Designing a minibinder against the sporulation protein SirA

The target is the sporulation inhibitor of replication protein SirA from Oceanobacillus, possibly a single domain of it. Structures and outcomes here are all computed; nothing has been measured, and whether any of these designs binds is unknown.

Target sequence: MYEYSIYRIREEIANHYYHKSDILYRFLKEYEKNKELLYLHGQFLYITNKFTQKKIELYLNKYLAKTISYITEQSKIKIFNEKQSITLHLNKYCINFRCESLHDAEEFLFPVLRKYDSLLFVIGNQHVNYGWISPISKLNTDHGNLVLYSSR

Starting design, a minibinder of 92 residues: MSEEELADFLLLPVPNEEDFPPASELNDAADVDPKVRRVIERELRDFFGYEEVEIVGYREEEEETRYFIKARDKNGKERLFLATLYLPPPDQ

Folding the sequences together gives this model.
Amino acid sequence: MYEYSIYRIREEIANHYYHKSDILYRFLKEYEKNKELLYLHGQFLYITNKFTQKKIELYLNKYLAKTISYITEQSKIKIFNEKQSITLHLNKYCINFRCESLHDAEEFLFPVLRKYDSLLFVIGNQHVNYGWISPISKLNTDHGNLVLYSSR
Amino acid sequence: MSEEELADFLLLPVPNEEDFPPASELNDAADVDPKVRRVIERELRDFFGYEEVEIVGYREEEEETRYFIKARDKNGKERLFLATLYLPPPDQ
Repeated sequence: MYEYSIYRIREEIANHYYHKSDILYRFLKEYEKNKELLYLHGQFLYITNKFTQKKIELYLNKYLAKTISYITEQSKIKIFNEKQSITLHLNKYCINFRCESLHDAEEFLFPVLRKYDSLLFVIGNQHVNYGWISPISKLNTDHGNLVLYSSR
Repeated sequence: MSEEELADFLLLPVPNEEDFPPASELNDAADVDPKVRRVIERELRDFFGYEEVEIVGYREEEEETRYFIKARDKNGKERLFLATLYLPPPDQ
């Protein structure tokens, strides 16, 4: 199981740093480690937008494939079919989820999230894997791991 | 350091001056690498529209250097910025 974080990046910042996704990654990791540093927190709020759980649920209703269901428990959303599931943990500025491979996220989750916002930035928490949710995708030939392309 | 190596450079505003470290805790801005100063000035001018730059000082960390900046636009309005130069991860 691999854990991922999703951030919604403000358009002006995404456009400016689109080809420098590695520095966005390093900043977000530094912010996650040092939330007490007020200048980093201020910069984080400057570059990000909030998630709205109600709007996420509306987009799930509209855009999930008919064979896929979801249920909500407070700030958690479980997305599933007969064989697989993904659980989202929604915070104001971050979505966290766990999956065995990004193939599952690409099947169940990412198509809906792209409708919600094309400027979502995804970060792996256990190893260095990061990128924009709306790139020209290129899949790793190791089927257990998807590599999100940075536009570097 | 070359300007290509400065590709790992992030410059963003900071809302409050109270969030800067005290000036006594910062290295002297006179010691800033001229190439870094040029990149900061270019980024502030070209992306943010700020033409006058004062580097207040900087602080070196293990994997990054942070530059604390006051800048003024063409109307004289001042804004605070933090520039972070991310150092390459250590190679073997």

In the starting model, the binder lies against a largely helical face of SirA. Its first strand supplies Leu10, which sits among SirA's Tyr17, Ile23 and Phe27, and Leu12, which covers SirA's Gln43, Tyr46 and Ile47. Pro13 and Val14 follow, against SirA's Tyr46 and Tyr39. From the binder's second helix, Glu43 hydrogen-bonds to SirA's His16 and Phe47 rests on Glu12 and His16. On the third strand, Arg66 forms a salt bridge with SirA's Glu30 and Phe68 lies on Tyr39, while Tyr86 on the fourth strand covers SirA's Ile23 and Arg26. The binder's backbone adds hydrogen bonds from Leu11 to Tyr17, from Leu12 and Leu82 to Gln43, and from Leu87 to Arg26. This design is the first running best.

The first variant carries Val14→Tyr in a loop, with Glu43→Tyr and Phe47→Asn on the second helix. Summary for the three edits: a neutral change, as predicted. Tyr14 still covers SirA's Tyr39, Tyr43 trades the hydrogen bond to His16 for one to Tyr17, and Asn47 keeps His16 but lets go of Glu12. A plausible reading is that the new polar contact offsets the smaller, less greasy side chain at 47. The starting design stays the running best.

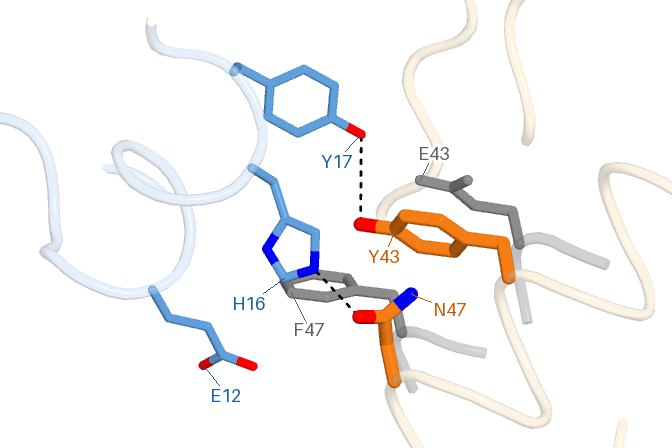
Close-up of Glu43→Tyr and Phe47→Asn near SirA's Glu12, His16 and Tyr17, with the old side chains gray, the new ones orange and the target's residues blue. Here and below, any dashes link polar atoms that lie close in one sampled model; a bond that most other predictions lack is treated as absent in the text.

Another variant changes two neighbors at the end of the first strand, Pro13→Ile and Val14→Met. My guess, going by the prediction, is that this pair weakens binding severely. Before the edits, Pro13 rests on SirA's Tyr46 and Val14 on Tyr39. Afterward the model no longer places the binder reliably, so the new contacts can't be read. Both new side chains are hydrophobic, so lost greasiness is not the obvious cause; the change of shape may be, though the pair can't be separated. Neither edit is kept.

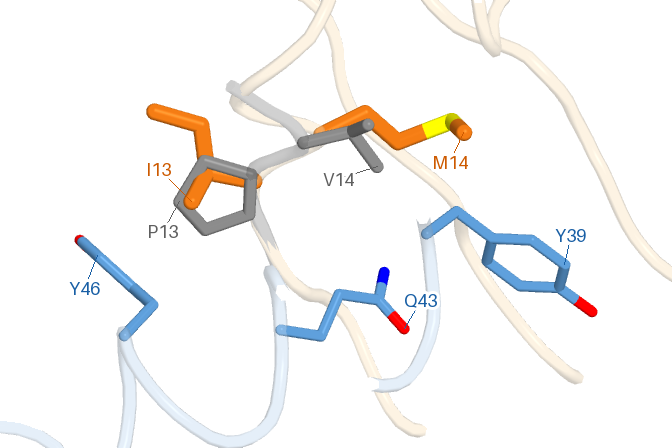
Close-up of Pro13→Ile and Val14→Met near SirA's Tyr39, Gln43 and Tyr46.

Leu11→Asn is a single edit in the middle of the first strand. In comparison to the running best, the binder carrying it shows a large predicted loss of affinity for the target. Leu11 touches SirA through its backbone, which hydrogen-bonds to Tyr17, and asparagine has a backbone too. Yet the variant has no trustworthy placement on SirA. The likely trouble is a polar side chain where the binder had a hydrophobic one. The running best is unchanged.

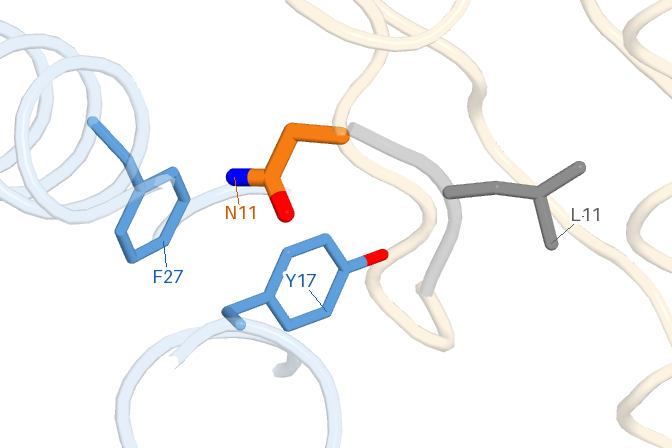
Close-up of Leu11→Asn, laid onto the earlier design's pose, near SirA's Tyr17 and Phe27.

Three edits on the third and fourth strands come together in the next variant: Glu64→His, Arg66→Trp and Tyr86→Val. With them, this binder is predicted to grip the target far worse. In the running best, Arg66 pairs with SirA's Glu30 and hydrogen-bonds to Tyr39, Tyr86 covers Ile23 and Arg26, and Glu64 sits uncomfortably near Glu30, negative beside negative. The variant's pose is too uncertain to show what replaces these contacts. Tryptophan can't supply arginine's positive charge opposite Glu30, which may be part of the cost, but the three edits can't be told apart. All are dropped.

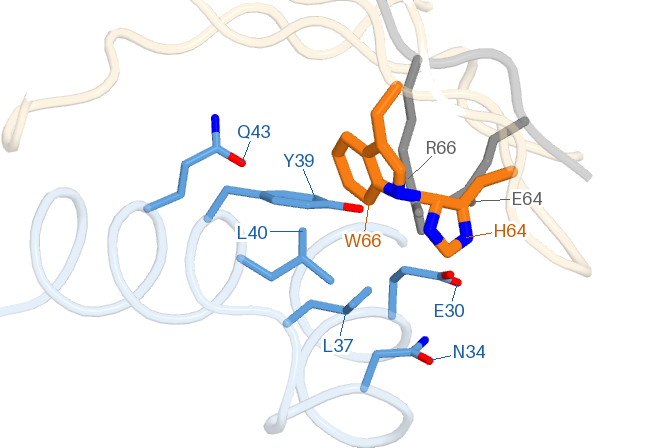
Close-up of Arg66→Trp and Glu64→His near SirA's Glu30, Asn34, Leu37, Tyr39, Leu40 and Gln43.

Glu43→Asp, on the second helix, is tried alone. Summary for Glu43→Asp: a severe predicted setback. Glu43 hydrogen-bonds to SirA's His16; Asp43 holds no lasting contact with the target. Aspartate has the same charge on a shorter side chain, so it probably falls short of the histidine. Elsewhere, the binder's Asp8 leaves the neighborhood of SirA's Asp22 and forms a salt bridge with Lys20, which doesn't rescue the prediction. Glu43 remains.

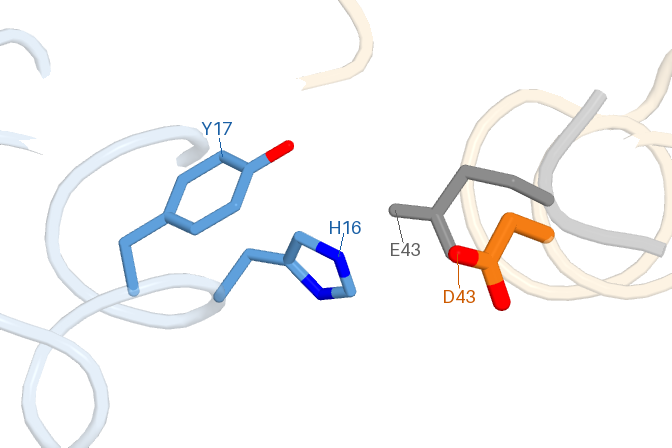
Close-up of Glu43→Asp near SirA's His16 and Tyr17.

The same Glu43→Asp returns alongside Leu11→Ile. My guess from the prediction is that this pair leaves binding about unchanged. Ile11 keeps the backbone hydrogen bond to SirA's Tyr17, Asp43 has only a marginal contact with His16, and the binder's Leu82 loses its hold on Tyr39. Isoleucine, unlike asparagine, keeps position 11 hydrophobic, which may be why the pose survives. The contacts don't explain why Glu43→Asp is tolerated here and not alone. Neither edit is carried forward.

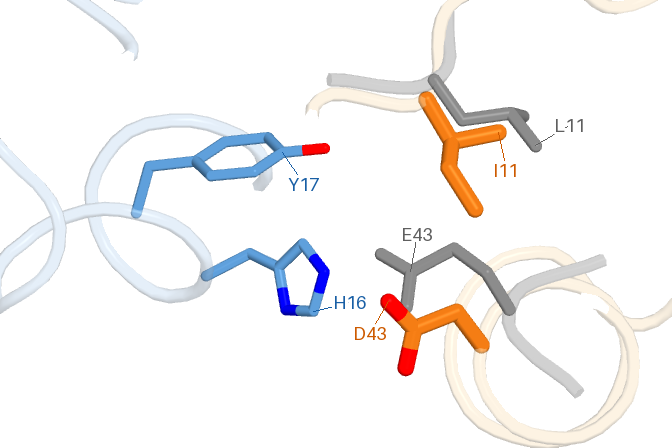
Close-up of Leu11→Ile and Glu43→Asp near SirA's His16 and Tyr17.

Lys70→Arg falls on the third strand, away from the target. In comparison to the running best, the binder carrying it shows a predicted gain in affinity for the target. Neither lysine nor arginine has a lasting contact with SirA, and the positive charge is kept, so the interface offers no direct explanation. Any benefit would have to come through the binder itself. Arg70 is carried forward in the new running best.

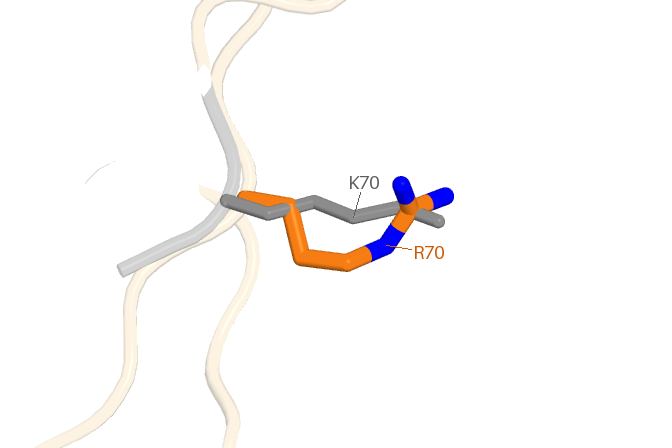
Close-up of Lys70→Arg, with no target residue near enough to be drawn.

On that background, a variant combines Leu10→Phe on the first strand with Leu87→Lys and Asp91→Gly near the end of the chain. With these edits, this binder is predicted to grip the target about the same. Phe10 keeps Leu10's contacts with SirA's Tyr17, Ile23 and Phe27 and adds Leu24 and Ile47, as a larger aromatic ring can. Lys87 keeps the backbone hydrogen bond to Arg26, and position 91 touches nothing before or after. However, Glu63 of the binder loses its own backbone hydrogen bond to Arg26, a possible counterweight. The running best stands.

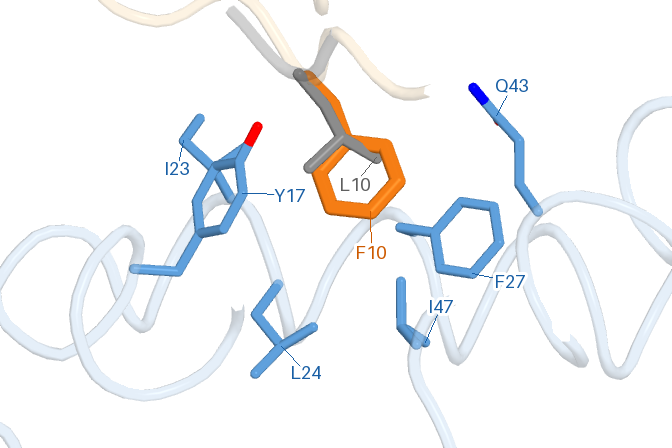
Close-up of Leu10→Phe near SirA's Tyr17, Ile23, Leu24, Phe27, Gln43 and Ile47.

The next variant holds Glu63→Asp in a loop, with Arg66→Tyr and Phe68→Val on the third strand. Summary for the trio: a predicted setback. Asp63 keeps its backbone hydrogen bond to SirA's Arg26, but Tyr66 loses both the salt bridge with Glu30 and the packing against Tyr39, and Val68 no longer reaches Tyr39. Losing a charge partner and an aromatic ring together is a reasonable suspect, though the shares can't be divided. None of the three is kept.

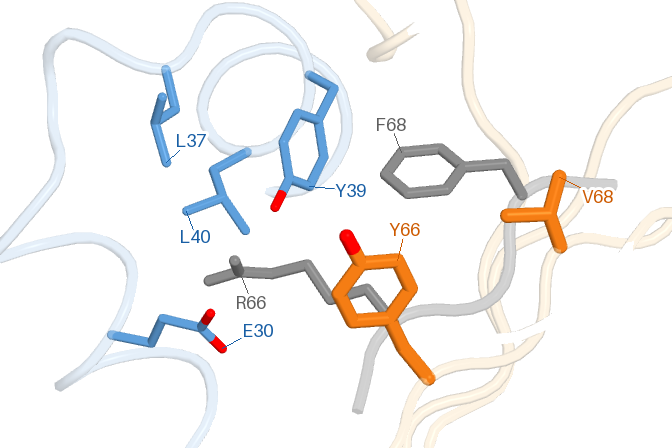
Close-up of Arg66→Tyr and Phe68→Val near SirA's Glu30, Leu37, Tyr39 and Leu40.

Leu11→Ile appears again, now with Phe47→Ser on the second helix and Tyr86→Trp on the fourth strand. My guess from the prediction is that this set weakens binding. Ile11 and Ser47 keep only faint contacts with SirA's Tyr17 and His16. Trp86 spreads over Ile23, Arg26 and Phe27, but the hydrogen bond that Tyr86 made to Glu30 is gone. Serine is small and polar, so it probably covers His16 poorly, though it can't be blamed alone. The running best is unchanged.

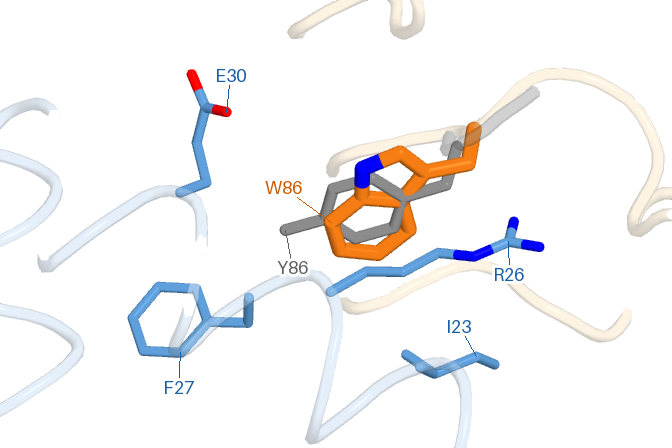
Close-up of Tyr86→Trp near SirA's Ile23, Arg26, Phe27 and Glu30.

Leu10→Phe is then paired with Asp8→Asn, in the loop just before the first strand. In comparison to the running best, the binder carrying both shows a large predicted loss of affinity for the target. Phe10 makes the same broad contacts as in its earlier appearance, and Glu63 even gains a salt bridge with SirA's Arg26. Asn8 only grazes Lys20 and Ile23. The edit removes a negative charge near Lys20, which may matter, but the contacts don't account for so large a drop. Neither edit is kept.

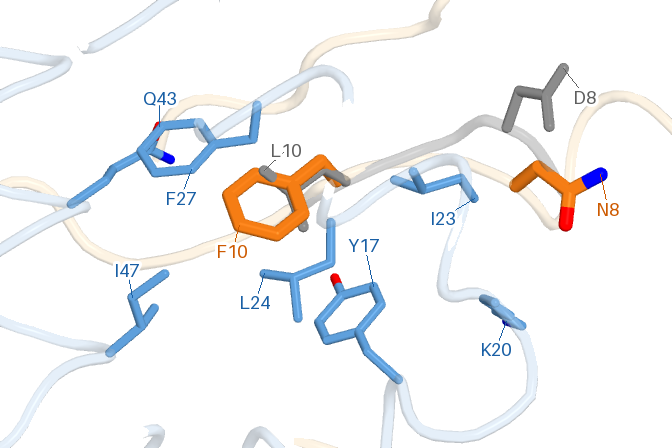
Close-up of Leu10→Phe and Asp8→Asn near SirA's Tyr17, Lys20, Ile23, Leu24, Phe27, Gln43 and Ile47.

Pro13→Trp comes with Asp19→Phe, which lies in a loop against SirA's Leu38 and Tyr39. With this pair, the binder is predicted to grip the target far worse. Pro13 had rested on Tyr46, and now the model again gives no dependable placement. Two large aromatic side chains replace smaller ones, and crowding is a fair suspicion, without showing which edit is responsible. Both are dropped.

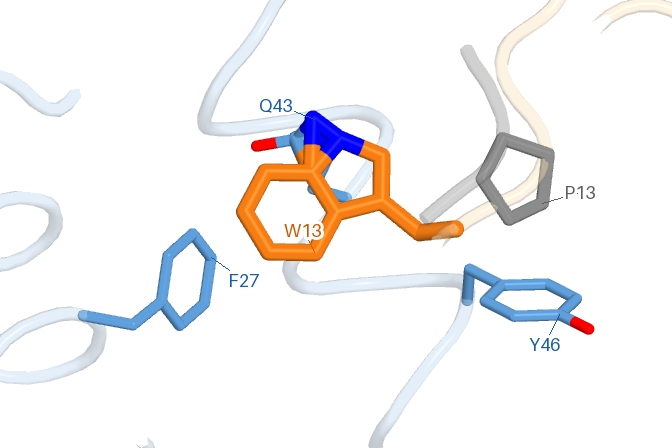
Close-up of Pro13→Trp near SirA's Phe27, Gln43 and Tyr46.

Leu10→Phe is tried once more, with Glu61→Leu and Pro89→Arg, both in loops. Summary for this combination: a predicted improvement. Phe10 again spreads over SirA's Tyr17, Ile23, Leu24, Phe27 and Ile47. Arg89 lies along Arg26 despite the matching charges, and Leu61 touches nothing. Asp8 moves from Asp22 to a salt bridge with Lys20, and Glu63 gains one with Arg26, while Glu43 loses its hydrogen bond to His16. The new pairings of opposite charge may outweigh that loss, but no single edit can claim the gain. All three join Arg70 in the new running best.

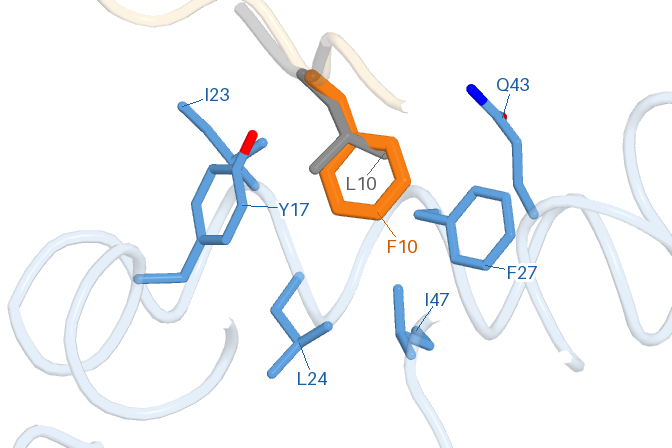
Close-up of Leu10→Phe near SirA's Tyr17, Ile23, Leu24, Phe27, Gln43 and Ile47.

The following variant makes Val14→Ala, Arg59→Lys and Arg79→Ile, the latter two on the second and fourth strands. My guess from the prediction is that the set weakens binding severely. Ala14 still touches SirA's Tyr39, and the arginines had only slight contacts, with Tyr39 and Tyr46, which disappear. Alanine is smaller than valine and may cover Tyr39 less well, yet these modest changes don't explain the size of the fall. The running best stays.

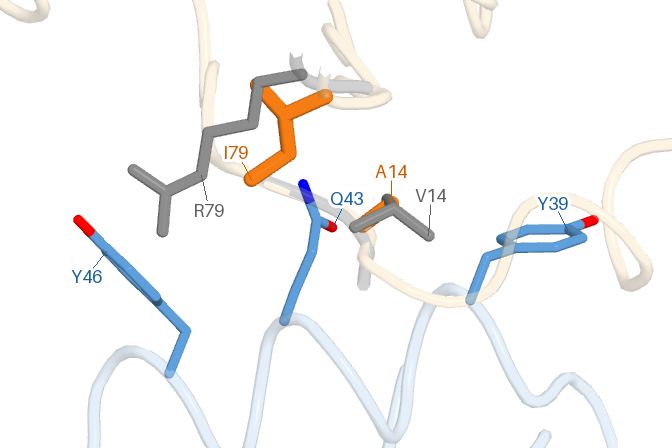
Close-up of Val14→Ala and Arg79→Ile near SirA's Tyr39, Gln43 and Tyr46.

Ala83→Met is a lone edit on the fourth strand, away from SirA. In comparison to the running best, the binder carrying it shows a predicted loss of affinity for the target. Neither side chain touches the target, but the surroundings shift: Asp8 swaps its salt bridge with Lys20 for a spot near Asp22, and Tyr86 loses Phe27, although Glu43 recovers His16. The bulkier methionine may disturb the binder's own packing. Ala83 remains.

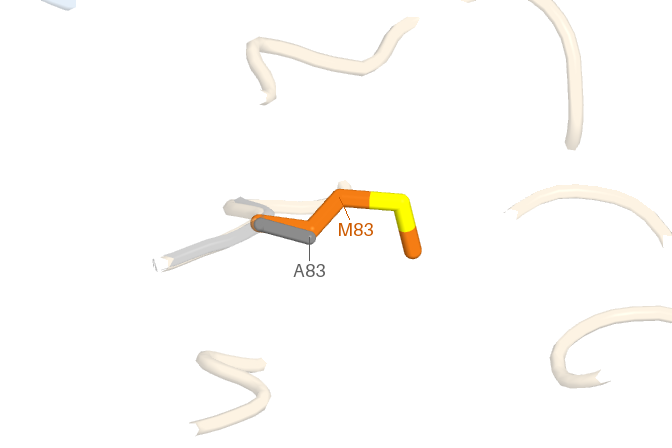
Close-up of Ala83→Met, with no target residue near enough to be drawn.

Phe9→Val and Leu12→Ala both shrink side chains on the first strand. With these edits, this binder is predicted to grip the target better. Val9 gives up a backbone hydrogen bond to SirA's Tyr17 and keeps only light contact there. Ala12 lets go of Tyr46 and Ile47 but holds Gln43, including the backbone hydrogen bond. In return, Phe10 reaches Gln43, Glu43 regains His16 and Phe47 regains Glu12. Smaller neighbors may let these residues settle closer, though the two edits can't be separated. Both are carried forward.

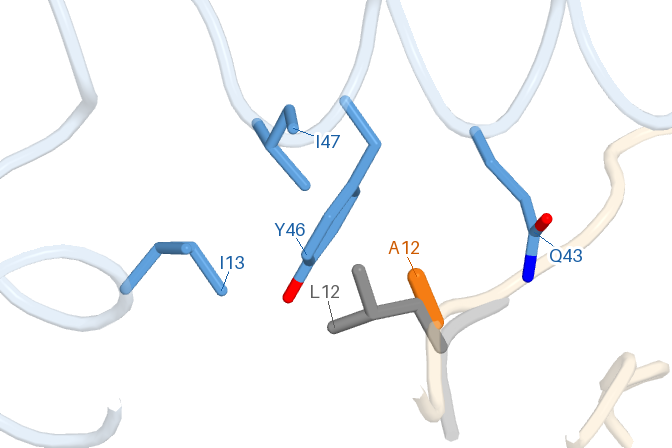
Close-up of Leu12→Ala near SirA's Ile13, Gln43, Tyr46 and Ile47.

That variant is the overall best, predicted to bind far better than the starting design. It carries Phe9→Val, Leu10→Phe, Leu12→Ala, Glu61→Leu, Lys70→Arg and Pro89→Arg.

Final design: MSEEELADVFLAPVPNEEDFPPASELNDAADVDPKVRRVIERELRDFFGYEEVEIVGYRELEEETRYFIRARDKNGKERLFLATLYLPRPDQ

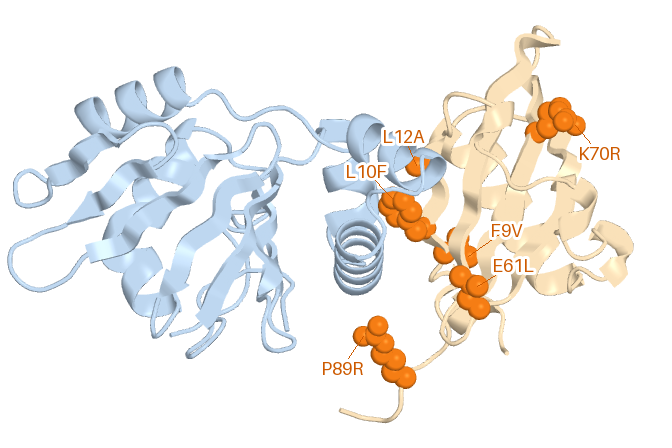
The whole final complex, with SirA pale blue, the binder pale orange and the side chains that differ from the start shown as orange spheres.

What the predictions favor is a binder whose first strand fills SirA's hydrophobic groove without crowding it. Position 10 suits a large aromatic: phenylalanine widens the contact each time, though the outcome depends on its companions. Position 11 should stay hydrophobic, since asparagine alone is very costly. Position 12 can be as small as alanine, at least beside Val9. Proline at 13 is best left alone, as both replacements, each with a second edit, lose the pose. Position 14 needs a side chain that covers Tyr39; valine is the safe choice, and tyrosine passes in a mixed variant.

Around that strand, charge and reach matter. Arg66 answers SirA's Glu30, and both aromatic replacements sit in weaker variants. Glu63 can pair with Arg26, and an acid at 8 lies near Lys20. Glutamate at 43 reaches His16; aspartate fails alone but not beside Ile11, so that lesson is provisional. Phe47, Phe68 and Tyr86 are worth keeping as aromatic cover, though they were only tested in groups. Finally, avoid adding bulk at position 83: even a residue that never touches SirA can cost predicted affinity.